# Reading a minibinder interface on a Panacea domain-containing protein

The target is a Panacea domain-containing protein from Bacillales, or possibly one domain of it: MAKVRDVINYLRYLRDLDEKNGEYYSLSNLKLQKLLYYCQGGHYKWDNEKLMKDAKFEAWRYGPVIPSVYREYNRYGQNDIPALLYEDFNLSLNEEETIKAVWAQLKELHAYTLVNSSHDEAPWVNNYKEGLNNPIRNKEIRKFFREEN

The starting design is a 69-residue minibinder: MSKRALVELATFVQQNVSDKEQRHGVLKALFKAGLNAEEAIARLEQKVAEGELDPEIVRAVIEKIRELQ

This is the structural model for those sequences.
């Protein structure tokens, strides 16, 4: 079971690797939040296991968000998160495969496309209230991705 | 379909579908289908019926899905 930090760093690593191959994909704070959500959901779907033991999602206007991560990367605004200077992540091969699959599928899609997709999904729909930051429990993410996705 | 097969499928789509709107439509449909090849095929076929995706593009993607099975 991984930490959110390890998954973030692996996503940055994959983006950086693509750039070394001449392929340029955005990785803003907003897009990162959606990728983390779909990594958590994807791992439930594919492996019936929690990917990130410390992920605490909330239902925000712009979809599922981990607030601590949002605050950490807010300084970059709408700009891409900087390159990863060190390969600082500890992941199993199975966990890496989940993140690779999510990145491969979603790397070309705009953040707002991912937001709009999340707005049609039970974890966000059932918890979102304008003016509130209600939690999205991992059990709800598991249920949706195992039963409906 | 394995996670590795899904990466191969996404790569195939990236390399063989030059029109950005069509490519993004295909990638979104594949994403929503997860590991289920039959669901992926059904979603792609529905998008053709709705006029959103090119039948020739979808045929090529479906052939790739079946190859990776």

The site is mostly helical. The binder's first helix lies along the target's E97 to Q105 and reaches its W46 and D47. The second helix meets the target's Y38, L106, E108 and S117.

All the structures and binding effects described here come from computation, not experiment. Each mutant is made from, and compared with, the best design so far, called the parent sequence. Swaps always refer to binder residues.

## The first and second helices

What happens when K3E reverses a charge near the start of the first helix? Predicted affinity decreases sharply. The lysine forms a salt bridge with the target's D47 and hydrogen bonds with N94 and T98. Glutamate still bonds to T98, but loses N94 and puts a negative charge beside D47, where repulsion probably adds to the cost. The swap is dropped.

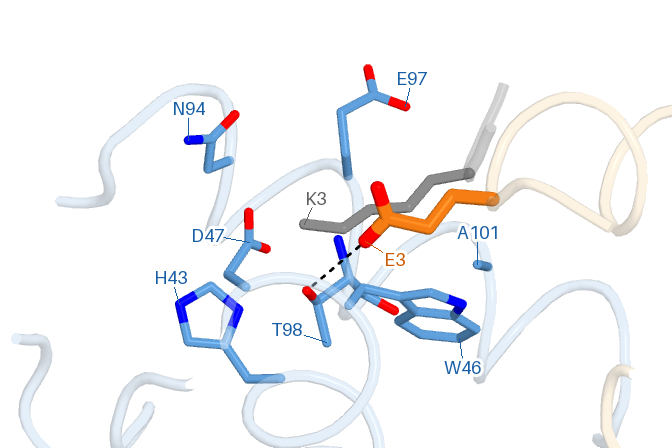
K3E is shown with the old side chain in gray, the new one in orange, and target residues including W46, D47, N94 and T98 in blue. Dashes in these pictures mark polar contacts in a single prediction; a bond that most other predictions lack is treated as absent in the text.

How does the binder fare with V7L in the first helix and F31A in the second? It is predicted to bind worse, so neither stays. V7 rests against the target's A101 and A104, whereas leucine only grazes K100 and A104. The F31 ring lies against the target's Y38, Q105 and L106, a surface alanine can hardly reach. Either loss of packing could be responsible.

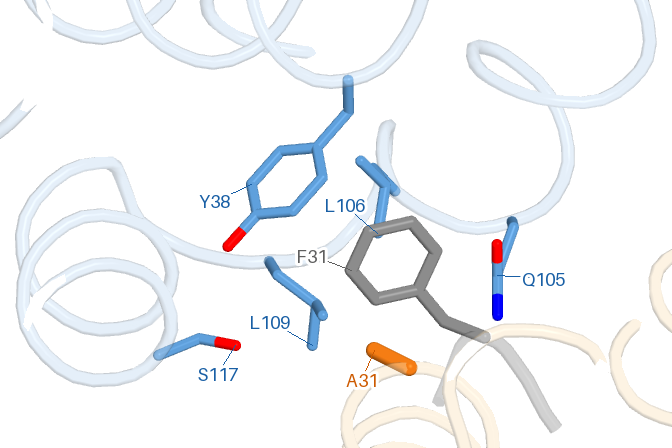
F31A is shown with the target's Y38, Q105 and L106.

What about R4V in the first helix together with A33E in the second? Predicted binding is essentially unchanged, and the parent sequence stands. Valine gives up a salt bridge to the target's E97, and glutamate loses alanine's faint contact with the target's N149. The bridge from position 4 therefore seems dispensable.

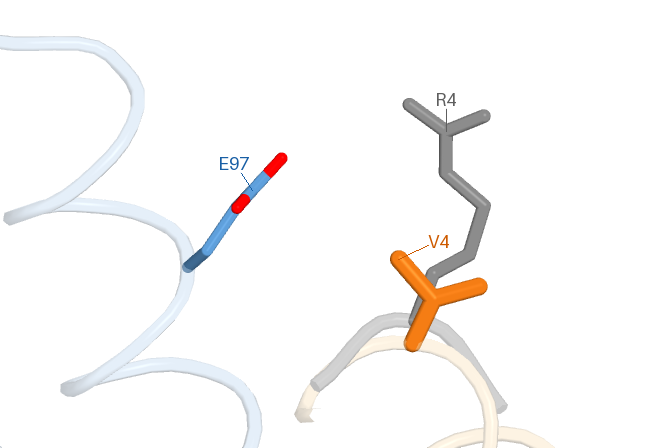
R4V appears beside the target's E97.

What does F31N do on its own? This mutant is predicted to bind worse and is set aside. Asparagine keeps contact with the target's L106 and adds a hydrogen bond to S117, but no longer lies against Y38 or Q105. A small polar group apparently cannot make up for the surface that a ring covers.

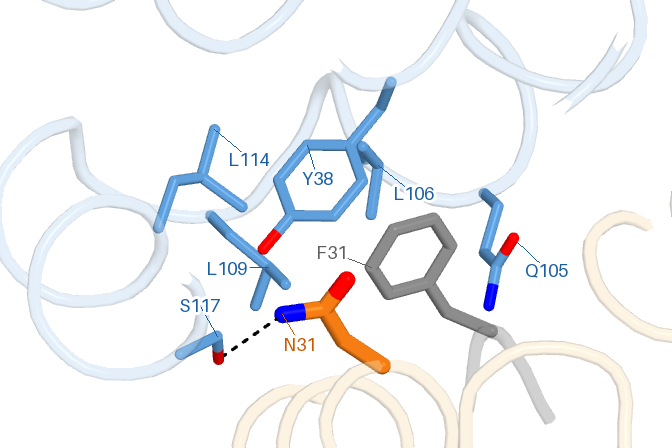
F31N is drawn among the target's Y38, Q105, L106 and S117.

What follows from Q14R in the first helix and K28L in the second? Predicted affinity increases, and both swaps enter the parent sequence. Glutamine's hydrogen bonds to the target's E23 and Y25 give way to arginine's salt bridge with E108 and hydrogen bond to the A104 backbone, despite the like charge of K107 nearby. At position 28, a lysine with no stable partner becomes a leucine against the target's L109, a natural hydrophobic match. This mutant cannot divide the credit between them.

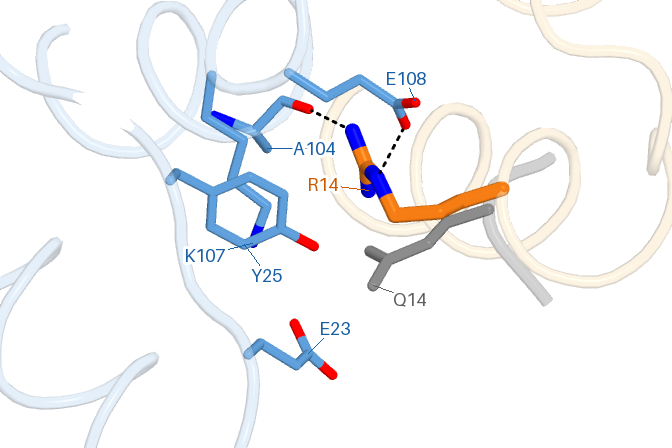
Q14R is shown with the target's E23, Y25, A104, K107 and E108.

What if two lysines become neutral, through K3S and the second helix's K32Q? Predicted binding is reduced, so both lysines stay. Serine still touches the target's W46 but loses the links to D47, N94 and T98. K32 has a hydrogen bond to the target's S117 and a salt bridge to E121, while glutamine merely brushes S117. Each swap removes a charge pair, and either may matter.

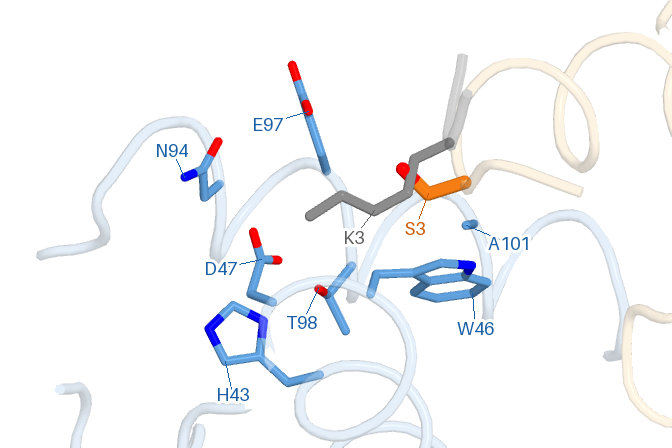
K3S is shown near the target's W46, D47, N94 and T98.

## The third helix and the main binding face

Does E39H, in the third helix, make a difference? Predicted affinity holds about level, and the swap is not kept. Glutamate sits near the like charge of the target's E148, while histidine makes no lasting contact. Any repulsion there seems to cost little.

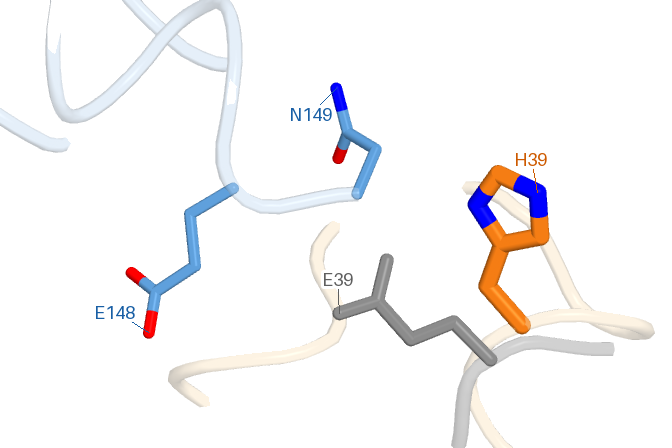
E39H appears with the target's E148 and N149.

How do A10Y, midway along the first helix, and F31I act together? The mutant is predicted to bind far worse and is discarded. Tyrosine keeps alanine's contacts with the target's A104 and Q105 and adds a hydrogen bond to Q105. Isoleucine loses the contact F31 now has with the target's W46. The binder's K20 and H24 also lose hydrogen bonds, so added bulk at 10 or a changed shape at 31 may be shifting the whole fit.

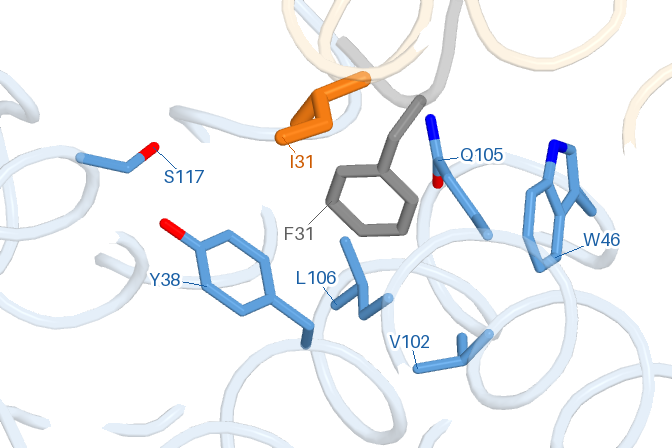
F31I is drawn among the target's Y38, W46, Q105 and L106.

What comes of S2T, just before the first helix, with K20E, early in the second? Predicted binding is improved, and both are carried forward. Neither residue at position 2 holds on to the target, and both residues at 20 hydrogen-bond to the target's H110. Glutamate might be the better partner for that histidine, but the contacts do not explain the gain.

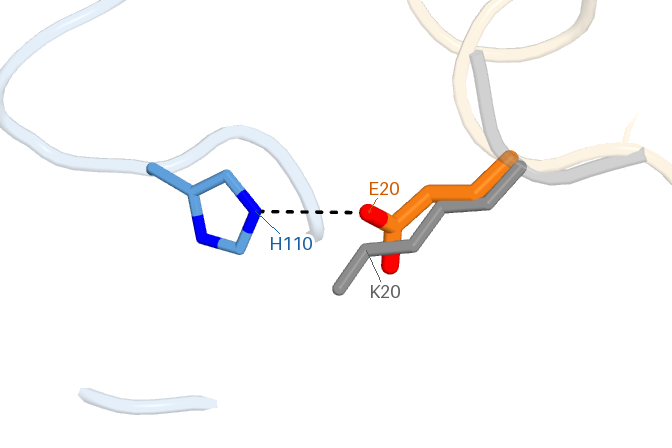
K20E is shown beside the target's H110.

What is the effect of L27F, in the middle of the second helix? Predicted affinity decreases, and leucine stays. It fits against the target's E108 and L109, whereas phenylalanine meets Q105 and E108. The binder's L28 also loses the target's L109, and E20 loses its bond to H110. The larger, stiffer side chain seems to unsettle its neighbours.

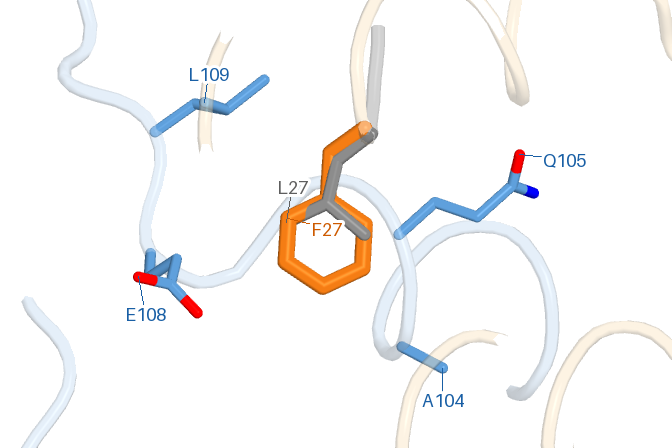
L27F is shown with the target's Q105, E108 and L109.

How does the design respond to R14V in the first helix? Predicted binding stays about the same, and the parent sequence keeps arginine. Valine gives up the salt bridge to the target's E108 and the bond to the A104 backbone, simply resting against E108. Arginine thus appears optional, which hints, without proving it, that L28 contributes to the earlier gain.

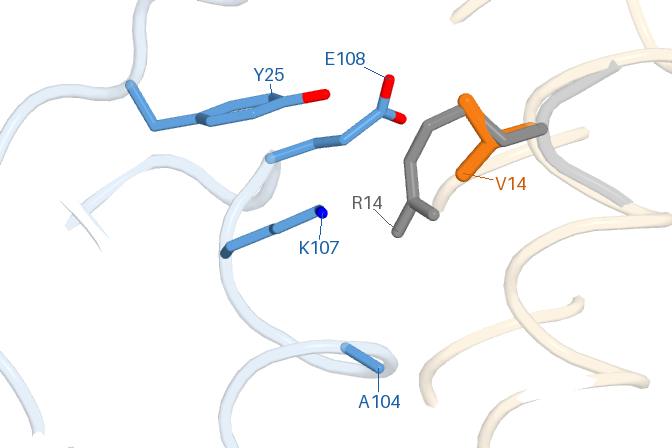
R14V appears with the target's A104, K107 and E108.

## Around the target's W46

What happens when K3E and F31A are combined? Predicted affinity falls steeply, and neither is adopted. Glutamate trades the salt bridge for a position near the negative charges of the target's D47 and E97. Alanine keeps the target's Q105 but loses Y38, W46 and L106. K3E alone already brings a large predicted loss, so the share due to F31A is uncertain.

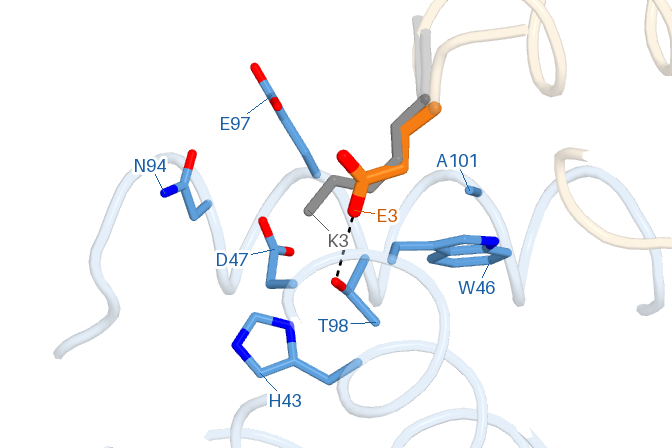
K3E is drawn near the target's W46, D47, E97 and T98.

And K3V with V7D, both in the first helix? Predicted binding is greatly reduced, leaving the parent sequence in place. Valine has no amino group to offer the target's D47, N94 or T98, and touches only E97. V7 lies against the target's K100, A101 and A104, but aspartate scarcely reaches A104. A carboxylate probably suits this alanine-lined patch poorly, although the swaps cannot be judged separately.

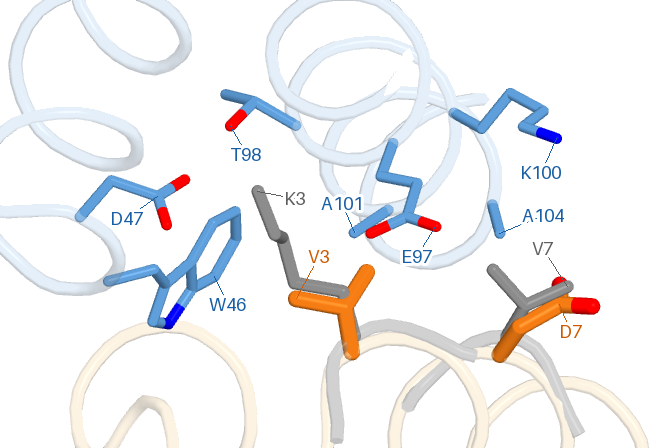
K3V and V7D are shown with the target's D47, E97, K100, A101 and A104.

What does adding a hydroxyl through F31Y do? The mutant is predicted to bind better and becomes the parent sequence. Tyrosine preserves the ring's contacts with the target's Y38, W46, Q105 and L106, extends them to G42 and F145, and hydrogen-bonds to the backbone of Y38 and G42. Unlike asparagine, it supplies a polar group without giving up the ring, which probably explains their opposite outcomes.

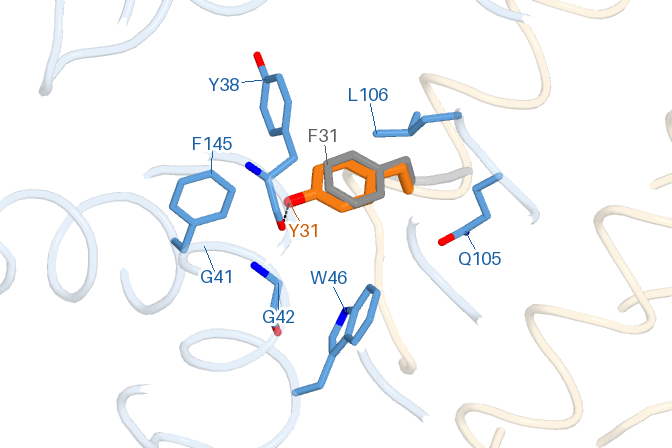
F31Y is drawn among the target's Y38, G42, W46, Q105, L106 and F145.

## The target's E108 loop and the surrounding surface

How do A10F in the first helix and H24L in the second fare? Predicted affinity decreases greatly, and both are dropped. Phenylalanine meets the target's A104 and Q105, just as alanine does. H24 hydrogen-bonds to the side chain and backbone of the target's E108 and leans on L109, while leucine only touches E108. The cause could be lost polar contacts, crowding at position 10, or both.

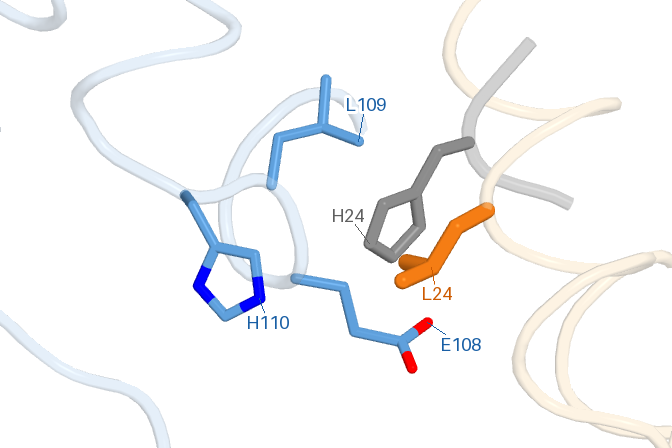
H24L is shown with the target's E108, L109 and H110.

What about G34A, in the loop after the second helix, with R43F in the third? This pair is predicted to bind worse and is not retained. Position 34 only skims the target either way, while phenylalanine loses arginine's hydrogen bond to the backbone of the target's N149. The binder's L6 and E20 lose contacts too. The missing bond may matter, or the loop may need glycine's flexibility.

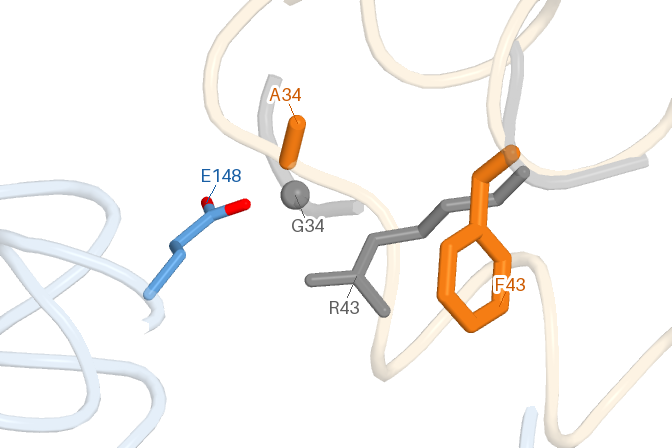
G34A and R43F are shown with the target's E148, with the old binder laid onto the new pose.

Does L28M, in the second helix, change anything? There is little change in predicted binding, so leucine remains. Methionine keeps the contact with the target's L109, although both this position and the binder's K32 lose their links to S117. Either hydrophobic side chain seems adequate beside L109.

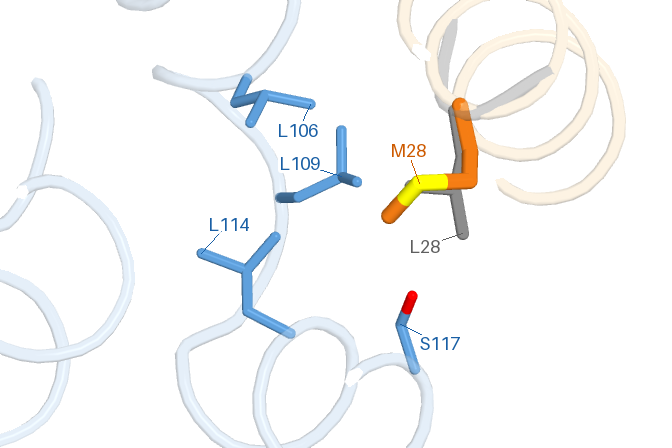
L28M appears with the target's L106, L109, L114 and S117.

What does one extra carbon do in the first helix, through V7I? Predicted affinity is about the same, and valine is kept. Both side chains sit against the target's K100, A101 and A104. Both are also nonpolar and branch close to the backbone, which may explain why they are interchangeable here.

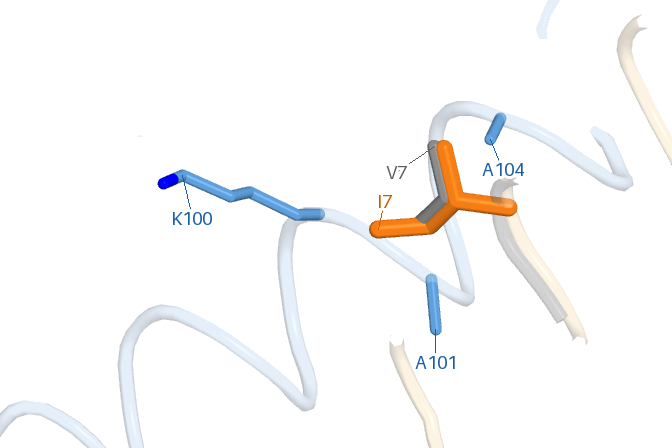
V7I is drawn with the target's K100, A101 and A104.

What if H24T and L28T place two threonines in the second helix? The mutant is predicted to bind far worse, and the parent sequence stands. T24 has none of histidine's contacts with the target's E108 and L109. T28 only grazes the target's L109, where leucine covers L109 and S117. Threonine is probably too short at one or both positions.

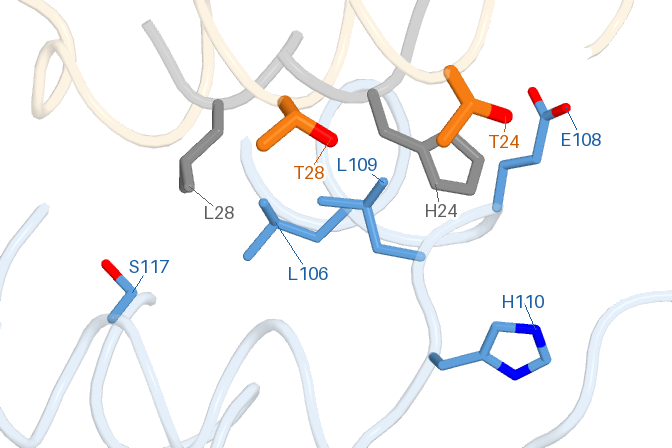
H24T and L28T are shown with the target's E108, L109, H110 and S117.

## The whole interface

The best design carries S2T, Q14R, K20E, K28L and F31Y. Its interface is modelled with confidence, and it is predicted to bind far better than the starting design.

Its sequence is: MTKRALVELATFVRQNVSDEEQRHGVLLALYKAGLNAEEAIARLEQKVAEGELDPEIVRAVIEKIRELQ

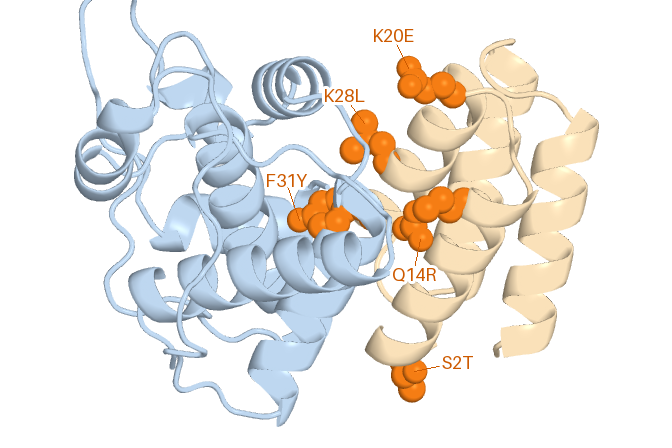
The final complex shows the target in pale blue and the binder in pale orange, with side chains that differ from the start as orange spheres.

The predictions most clearly favor lysine at binder position 3, facing the target's acidic D47, and tyrosine at 31, which combines aromatic packing with hydrogen bonds to the target's backbone. They prefer leucine to phenylalanine at 27, and accept valine or isoleucine at 7 and leucine or methionine at 28. Paired swaps point, less firmly, to a small alanine at 10, glutamate at 20 beside the target's H110, and a hydrogen-bonding histidine at 24 beside its E108. Binder positions 4, 14 and 39 appear more forgiving.

The predictions argue against a negative charge at 3, losing the ring at 31 and extra bulk at 27. With the same caution about paired swaps, they also discourage aspartate at 7, large rings at 10 and short polar side chains at 24 and 28.